Q: A methionine sits in a loop at this site on the target, a PaaI family thioesterase from Actinomycetes, with helices and a strand edge nearby. How does the starting 64-residue minibinder meet that surface?

Target: MNNAALGRIGQLIGMAIVQASGDRVELAMDVRPELWQPDEIIQGGVYCVVIEAAASLGGGLWLGSRGRVVGVNNNTDFLRAVHDGRLTAVATPIARQQLQQLWSVVLSDQSERTIARGQVRLQNLRN

Starting binder: SNTIPIYYDGNEYVLTYDPEDGLYRLKALDDSASDEELEEVLEIMRSFFQQFLGDAAEIEIDDQ

Structure prediction before any mutation:
């Protein structure tokens, strides 16, 4: 799979940036039927992608010109089934260090119920 | 609105989507932001788009 195919997964999911900084990232997604399991709830792997994207953007903005980040661990708990609606992922840092970063990401629905949450470890690839 | 606020190194930038050509355009909102800092934000956003949202060529500097 090439980098273009990986970039298209966010388009397939329909995620969008709401706001971003090195201290906080907010992404949104509108549920699409293409994301459902056969029982018409979102496949949990979708949440892993959104969670990793939110953390990676925050970590990249924090690291800035010092390098770039790659995800090296994504530990995501799936807490509530979702059929439809709009979901919001919010990433905030836990630790930002010379070689690695750790970010917390919470995915919530329009009623502010927690859908999934994860911790993402990023490796800083320094210049 | 199609405007996304990006905060970087003490300055605010906006990423604006133009539906006519399908491109995002990046602009600094603070006069204190240098051209070098704007290019840094551009590279970070292009890397994110290439990895998660689309082709890096989908973002340009807004030079208006």
């Amino acid at each position: 799979m090439n980098n273009a195919a990986l970039g298209r997964i966010g388009q397939l999911i329909g995620m969008a940036i709401v706001q971003a900084s090195g201290d906080r990232v907010e992404l949104a997604m509108d549920v699409r039927p293409e994301l459902w399991q056969p029982d018409e709830i979102i496949q949990g792997g979708v949440y892993c992608v959104v969670i990793e994207a939110a953390a990676s953007l925050g970590g990249g903005l924090w690291l800035g010109s010092r390098g770039r980040v790659v995800g090296v661990n994504n530990n995501t708990d799936f807490l509530r089934a979702v059929h439809d609606g709009r979901l919001t992922a919010v990433a905030t840092p836990i630790a930002r260090q010379q070689l690695q970063q750790l970010w917390s990401v919470v995915l919530s629905d329009q009623s502010e119920r927690t859908i999934a949450r994860g911790q993402v470890r990023l490796q800083n690839l320094r210049n | 609105s199609n405007t996304i606020p990006i905060y970087y190194d003490g300055n605010e930038y906006v990423l604006t989507y133009d539906p006519e050509d399908g491109l995002y355009r990046l602009k600094a909102l603070d006069d204190s932001a240098s051209d070098e800092e704007l290019e840094e934000v551009l590279e970070i956003m292009r890397s994110f788009f290439q990895q998660f949202l689309g082709d890096a060529a989908e973002i340009e500097i807004d030079d208006q």

A: The structures and outcomes here are model predictions, all untested by experiment. The binder's first strand pairs with the target's backbone at Ala20. From the binder's helix, Phe52 and Leu53 touch that methionine, Met15, while Phe48 rests on target Ile17, Ala53 and Leu57. Each design is compared with the incumbent, the best binder so far.

Q: I'm tempted to drop Pro5→Glu + Glu40→Leu + Gln50→Ala + Gln51→Val from the panel. Would I miss a better binder?

A: No, predicted binding declines. Glu5 adds a backbone hydrogen bond to target Val18, Leu40 reaches target Gly64, and positions 50 and 51 still only graze the target. These contacts don't explain the decline.

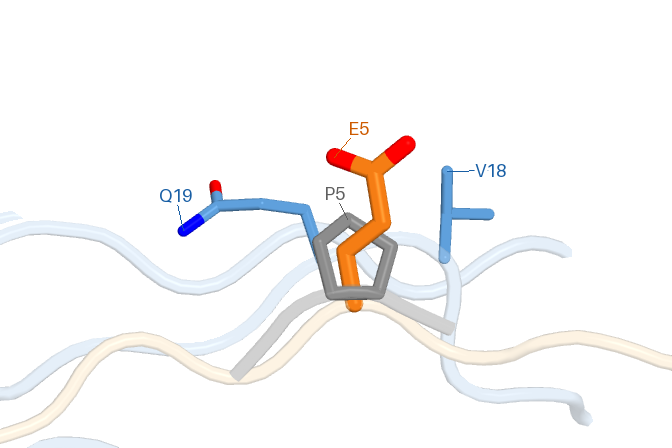
Pro5→Glu near target Val18 and Gln19, with the old side chain gray, the new one orange and target residues blue. The close-ups each come from a single predicted structure, whose polar contacts are dashed; only those that persist from model to model count as bonds in the text.

Q: Tell me whether Ile6→Arg + Phe52→Ile + Glu58→Arg leaves binding better or worse.

A: Far worse, by prediction, with no reliable placement of the binder. Ile6 originally lies against target Leu61, and Phe52 against target Met15 and Ala53. Putting a charge on one greasy contact while removing the ring from another may be too much.

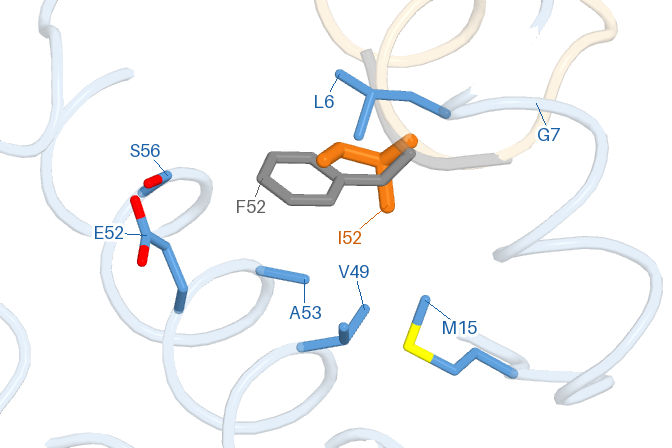
Phe52→Ile near target Met15, Glu52, Ala53 and Ser56.

Q: If I introduce Gln50→Pro + Phe52→Trp + Leu53→Phe, does binding go down?

A: Yes, it is predicted to drop sharply. Trp52 reaches target Ile9 and Val49 but leaves Ser56, and Phe53 stays on target Met15 and Ile17. With so much contact retained, a possible culprit is Pro50, since proline disrupts a helix's backbone hydrogen bonding.

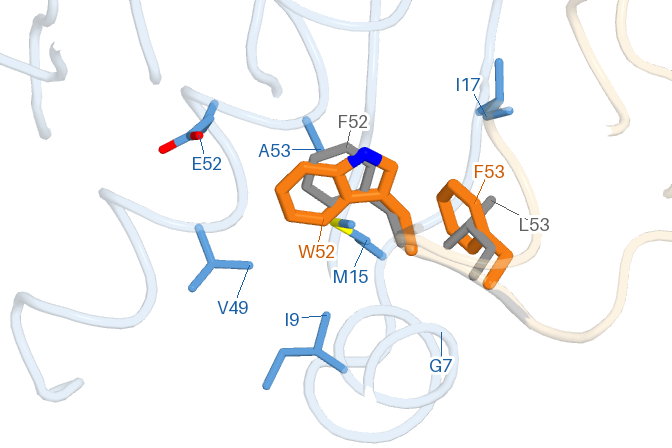
Phe52→Trp + Leu53→Phe near target Ile9, Met15, Ile17 and Val49.

Q: Is Tyr7→Arg + Tyr8→Trp + Glu40→Met a stronger or weaker binder?

A: Much weaker in the model. Arg7 gains a hydrogen bond to target Ser21 but loses the ring's contact with Gln19. Trp8 bonds to the backbone of target Leu61 instead of Ser65, which Met40 still touches. The two tyrosines may simply fit this edge better.

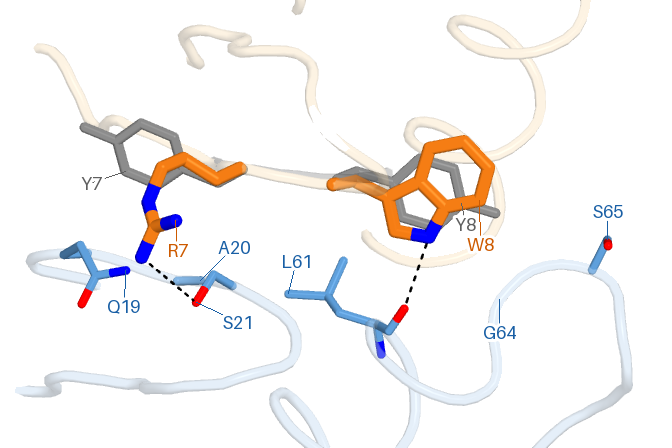
Tyr7→Arg + Tyr8→Trp near target Gln19, Ser21, Leu61 and Ser65.

Q: Would skipping Tyr7→Phe + Ser47→Arg + Phe52→Tyr mean missing a better binder?

A: Yes, keep it; predicted binding improves, making this the incumbent. Phe7 preserves the tyrosine's contacts. Arg47 reaches target Arg68, where serine had no steady contact; arginines can stack despite their like charges. Tyr52 keeps target Met15, Ala53 and the backbone bond to Gly10, while leaving Glu52 and Ser56. No single substitution can take the credit.

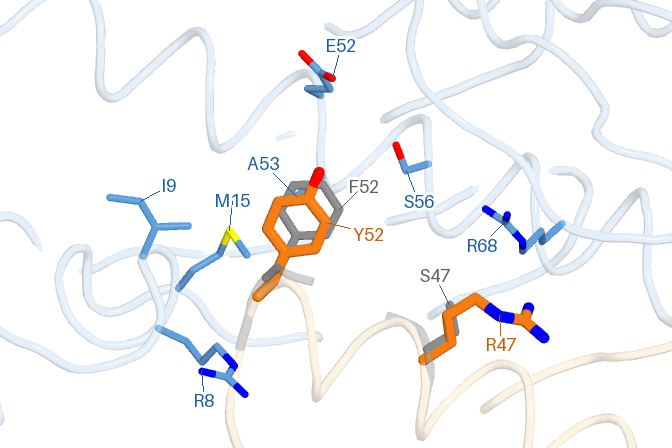
Phe52→Tyr + Ser47→Arg near target Met15, Ala53 and Arg68.

Q: Does Pro5→Tyr + Phe7→Tyr + Glu40→Arg + Ile44→Leu leave binding better or worse than that incumbent?

A: The prediction is far worse. Positions 5 and 7 both lose target Gln19, Leu44 trades target Gly64 for Gly60, and Arg40 stays on target Ser65. Farther off, binder Leu53 loses target Gly10 and Gln11, suggesting a disturbance across the interface.

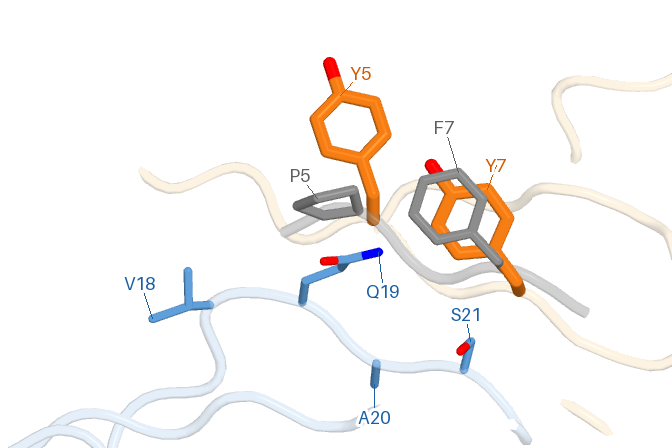
Phe7→Tyr + Pro5→Tyr near target Gln19, Ala20 and Ser21.

Q: So with Thr3→Pro + Pro5→Lys + Leu53→Phe + Gln64→Asn, does binding fall?

A: No, predicted binding rises, and this becomes the incumbent. Lys5 has the backbone NH that proline lacks, and pairs with target Val18 as well as Ala20. Phe53 covers target Gly10, Gln11 and Met15, giving up Ile17, which binder Phe49 now touches. Binder Tyr52 gains target Ile9, and binder Asp55 forms a salt bridge with target Arg8. Pro3 and Asn64 make little or no contact. Both Phe53 and the Val18 bond have appeared in weaker designs, so the combination may be what counts.

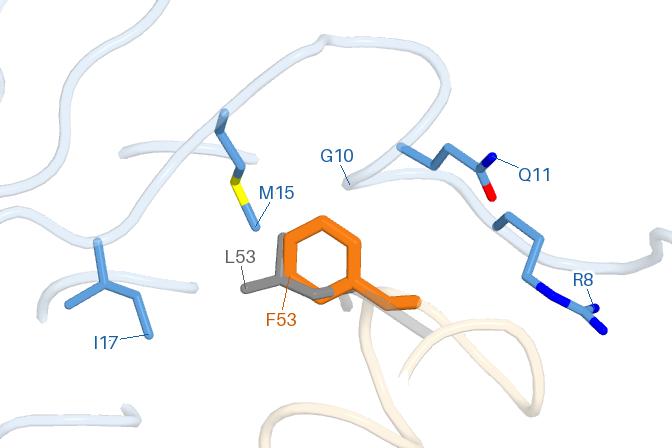
Leu53→Phe near target Gly10, Gln11, Met15 and Ile17.

Q: Is Pro3→Ile + Leu42→Ala + Tyr52→Phe + Asn64→Gln stronger or weaker than the incumbent?

A: Predicted to be much weaker. Phe52 returns to target Glu52 and Ser56 and loses Ile9. Ile3 only brushes the target, and positions 42 and 64 stay clear of it. The ring's changed seating may matter, or Ala42 may loosen the binder's own packing.

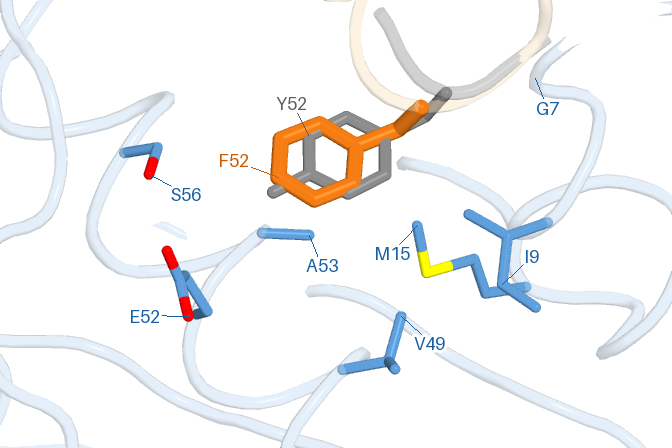
Tyr52→Phe near target Ile9, Met15, Glu52 and Ser56.

Q: Do I lose a better binder by dropping Ile4→Met + Phe7→Val + Gly54→Trp?

A: No, modelled binding falls steeply. Met4 and Val7 keep their predecessors' contacts, but binder Phe49 loses target Ile17, binder Phe53 loses target Gln11, and the salt bridge disappears. Replacing the flexible Gly54 with bulky tryptophan may distort the loop just beyond the helix.

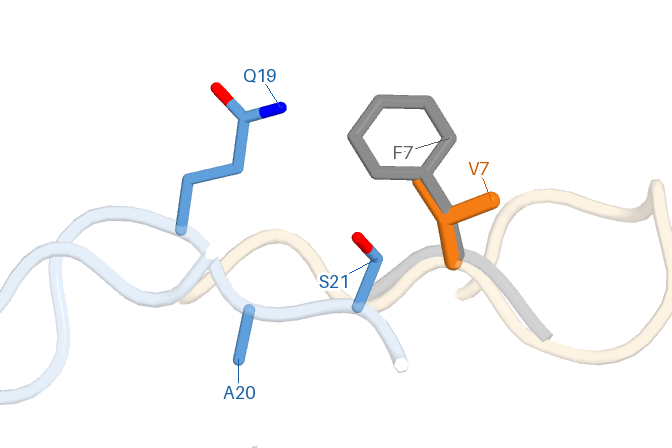
Phe7→Val near target Gln19, Ala20 and Ser21.

Q: Better or worse with Glu40→Leu + Ile44→Val + Tyr52→Arg + Phe53→Leu?

A: Far worse, the model predicts. Arg52 gains a salt bridge with target Glu52 and a hydrogen bond to Ser56, but abandons Ile9, Gly10, Met15 and Ala53. Leu53 keeps only target Met15, Val44 loses target Gly64 as Leu40 gains it, and binder Asp55 loses its salt bridge. The new polar bonds apparently cannot repay the lost packing.

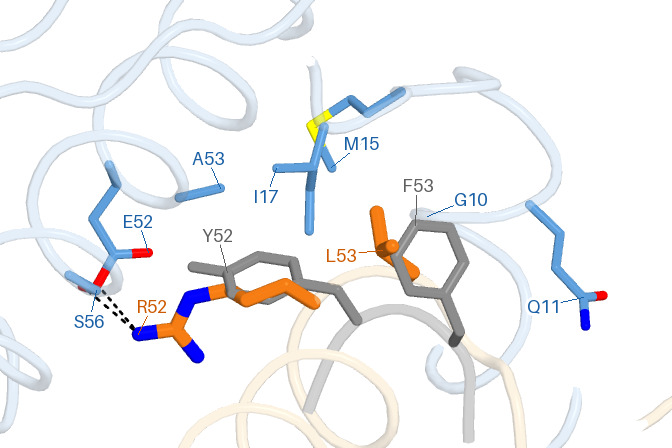
Tyr52→Arg + Phe53→Leu near target Gly10, Met15, Glu52 and Ser56.

Q: If I introduce Ile44→Val + Met45→Leu + Tyr52→Gln + Ala56→Gly, does binding drop?

A: Yes, heavily in the prediction, and the binder shifts position. Gln52 swaps the ring's contacts for a hydrogen bond to target Ser56. Val44 stays on target Leu61, but Leu45 scarcely reaches target Leu57, Gly56 makes no steady contact, and binder Phe48 leaves target Ile17. Shrinking these side chains plausibly unseats the helix.

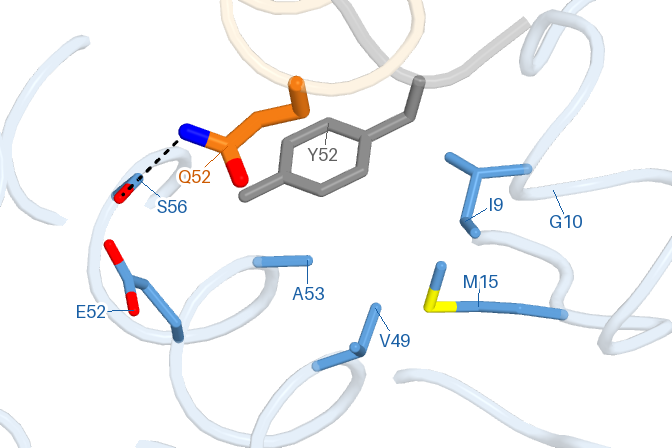
Tyr52→Gln near target Ile9, Met15, Ala53 and Ser56.

Q: Is the Lys5→Ser + Ile6→Tyr + Ile44→Val variant stronger or weaker?

A: Much weaker by prediction, with no dependable bound arrangement. In the incumbent, both isoleucines press on target Leu61. Enlarging one and shortening the other may spoil that shared fit, right beside the backbone pairing at position 5.

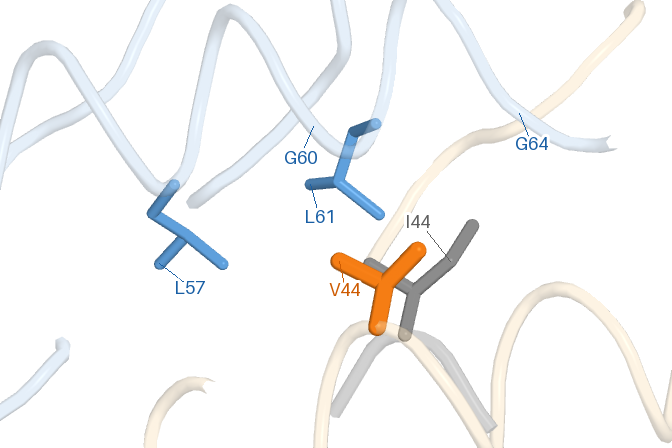
Ile44→Val near target Leu57, Gly60, Leu61 and Gly64.

Q: I'm inclined to leave out Ile4→Ala + Ile6→Leu + Ile44→His + Phe49→Arg. Would I miss an improvement?

A: No, expected binding is far lower. His44 adds a hydrogen bond to the backbone of target Gly64, and Ala4 still touches target Ile17. However, Leu6 leaves target Leu61, Arg49 leaves Ile17, and binder Glu40 and Met45 lose their contacts. Even leucine may be the wrong shape at position 6.

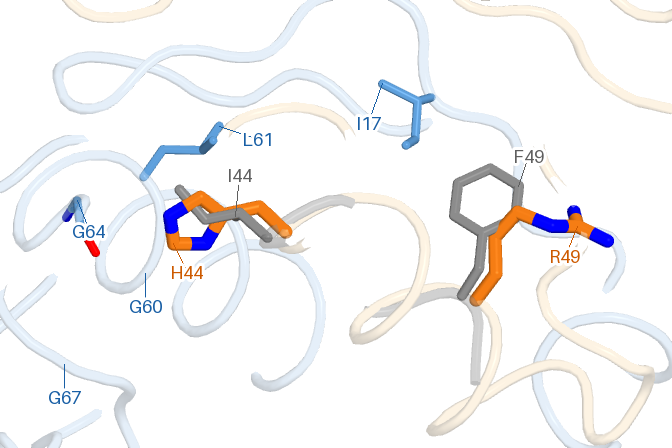
Ile44→His + Phe49→Arg near target Ile17, Leu61 and Gly64.

Q: Tell me whether Arg47→Trp + Phe53→Gln + Asp55→Thr helps or hurts binding.

A: It is predicted to hurt. Trp47 keeps target Arg68 and adds Ser56 and Val69. Gln53, though, exchanges the ring's packing for a hydrogen bond to the backbone of target Met15, and neutral Thr55 cannot form the salt bridge with target Arg8. Those losses seem to outweigh the wider contact.

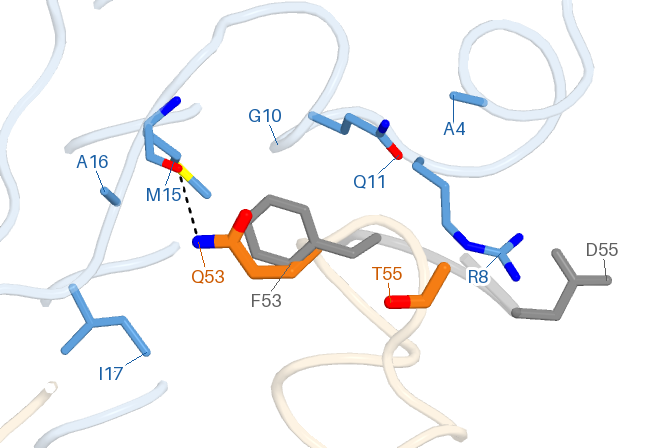
Phe53→Gln + Asp55→Thr near target Arg8, Gln11 and Met15.

Q: Does binding go down with Pro3→Glu + Ile6→Ser + Gln51→Thr?

A: Yes, predicted binding falls sharply, and no convincing complex emerges. Pro3 and Gln51 only skim the target, so suspicion falls on Ser6, which is small and polar where isoleucine covered target Leu61.

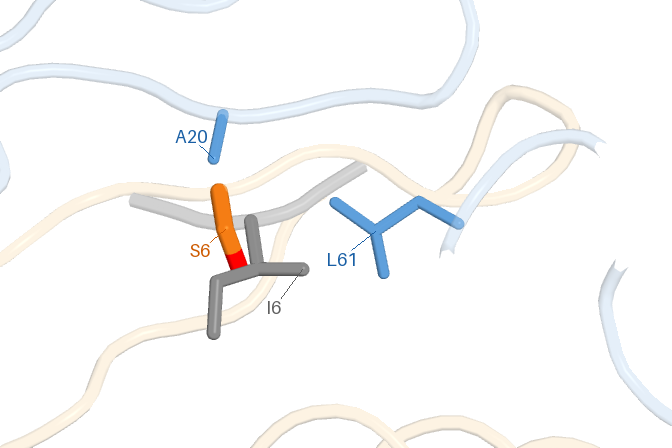
Ile6→Ser near target Ala20 and Leu61.

Q: Stronger or weaker with Asp21→Asn + Leu42→Ile + Phe48→Tyr + Tyr52→Gln?

A: Weaker in the prediction. Tyr48 hydrogen-bonds to the backbone of target Ala53 but leaves Ile17, and Gln52 touches only target Ser56. Asn21 and Ile42 stay off the interface. New hydrogen bonds from binder Arg47 and Gln51 to target Gly67 and Arg68 may partly offset the lost nonpolar contact.

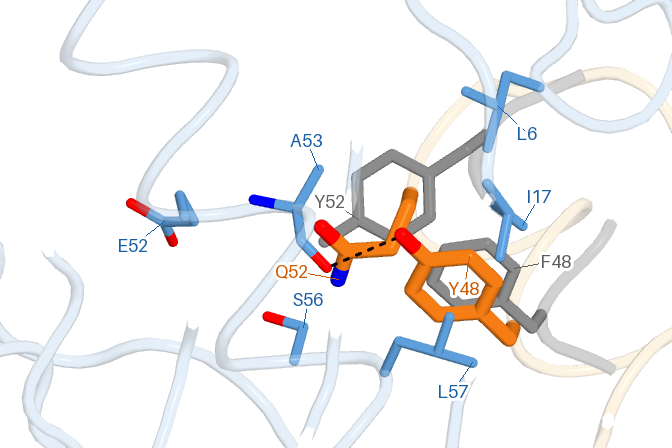
Tyr52→Gln + Phe48→Tyr near target Ile17, Ala53, Ser56 and Leu57, with the old binder laid onto the new pose.

Q: Would cutting Lys5→Leu + Gln51→Leu + Tyr52→Val cost me a better binder?

A: No, computed binding is much poorer. Leu5 preserves the strand pairing, and Leu51 remains peripheral. Val52 makes backbone bonds to target Ile9 and Gly10 but no longer packs against Met15 or Ala53, suggesting that backbone bonds cannot stand in for the ring.

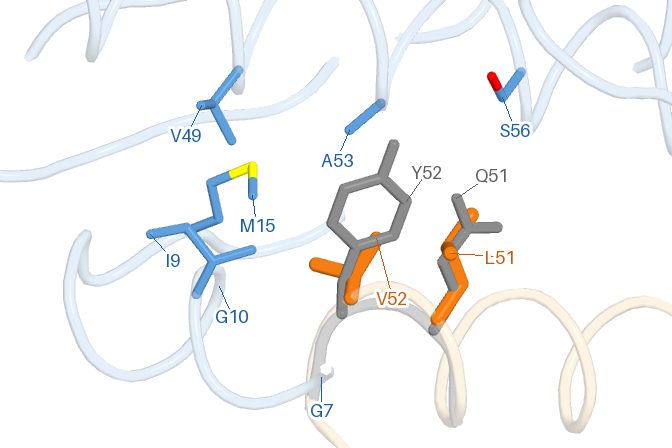
Tyr52→Val + Gln51→Leu near target Gly7, Ile9, Met15 and Ala53.

Q: Does Ile4→Phe + Phe48→Asp + Gly54→Tyr leave binding better or worse?

A: Far worse as modelled, and the binder cannot be placed with confidence. Aspartate would put a charge where Phe48 meets nonpolar target Ile17, Ala53 and Leu57. That is probably costly, though the added bulk at positions 4 and 54 could contribute.

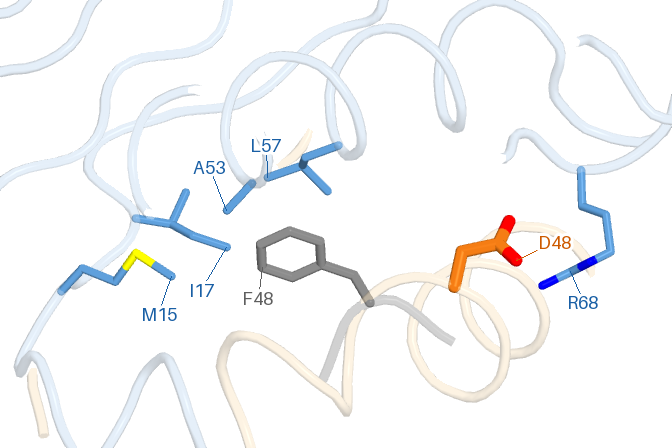
Phe48→Asp near target Ile17, Ala53 and Leu57.

Q: If I introduce Pro3→Leu + Lys5→Phe + Tyr52→Phe + Ala56→Tyr, does binding decline?

A: Yes, a large drop is predicted. Leu3 stays marginal, Phe5 keeps the strand pairing, and Phe52 retains target Met15 and Ala53 while meeting Ile9 through the backbone. Tyr56 finds no steady partner, and binder Asp55 loses target Arg8. These modest changes only partly explain the drop.

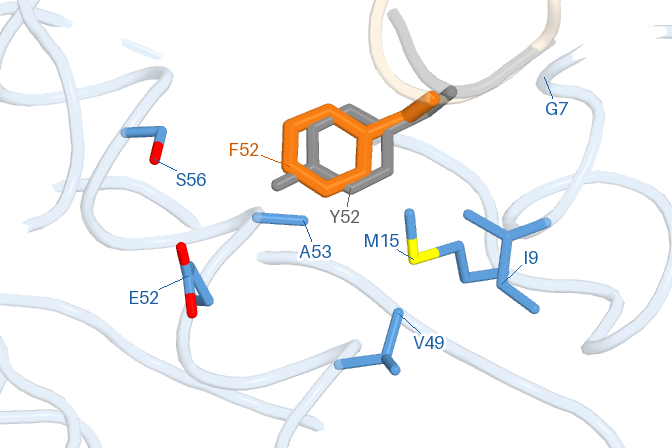
Tyr52→Phe near target Ile9, Met15 and Ala53.

Q: Which design comes out best overall?

A: The one combining Tyr7→Phe + Ser47→Arg + Phe52→Tyr with Thr3→Pro + Pro5→Lys + Leu53→Phe + Gln64→Asn. It is predicted to bind better than the start, with a confidently modelled interface.

Final binder: SNPIKIFYDGNEYVLTYDPEDGLYRLKALDDSASDEELEEVLEIMRRFFQQYFGDAAEIEIDDN

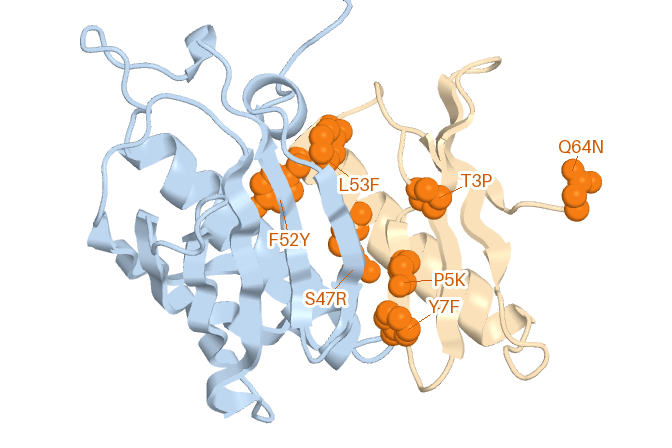
The whole final complex, with the target pale blue, the binder pale orange and side chains that differ from the start as orange spheres.

Q: What does this target want from a binder?

A: The predictions favor a paired strand beside a largely nonpolar helix face, though grouped substitutions leave each position's role an inference. On the binder's strand, they favor backbone bonds from positions 5 and 7 to target Val18 and Ala20, with Ile4 on target Ile17 and Ile6 on Leu61. On its helix, they favor Ile44 and Met45 against target Leu61 and Leu57, Phe48 and Phe49 at target Ile17, and the rings of Tyr52 and Phe53 around target Met15. At the margins, binder Arg47 meets target Arg68, and binder Asp55 pairs with target Arg8.

They argue against replacing Ile6, putting proline within the helix, adding bulk at Gly54, or trading the aromatic rings for small, polar or charged side chains, even when that brings a new hydrogen bond or salt bridge.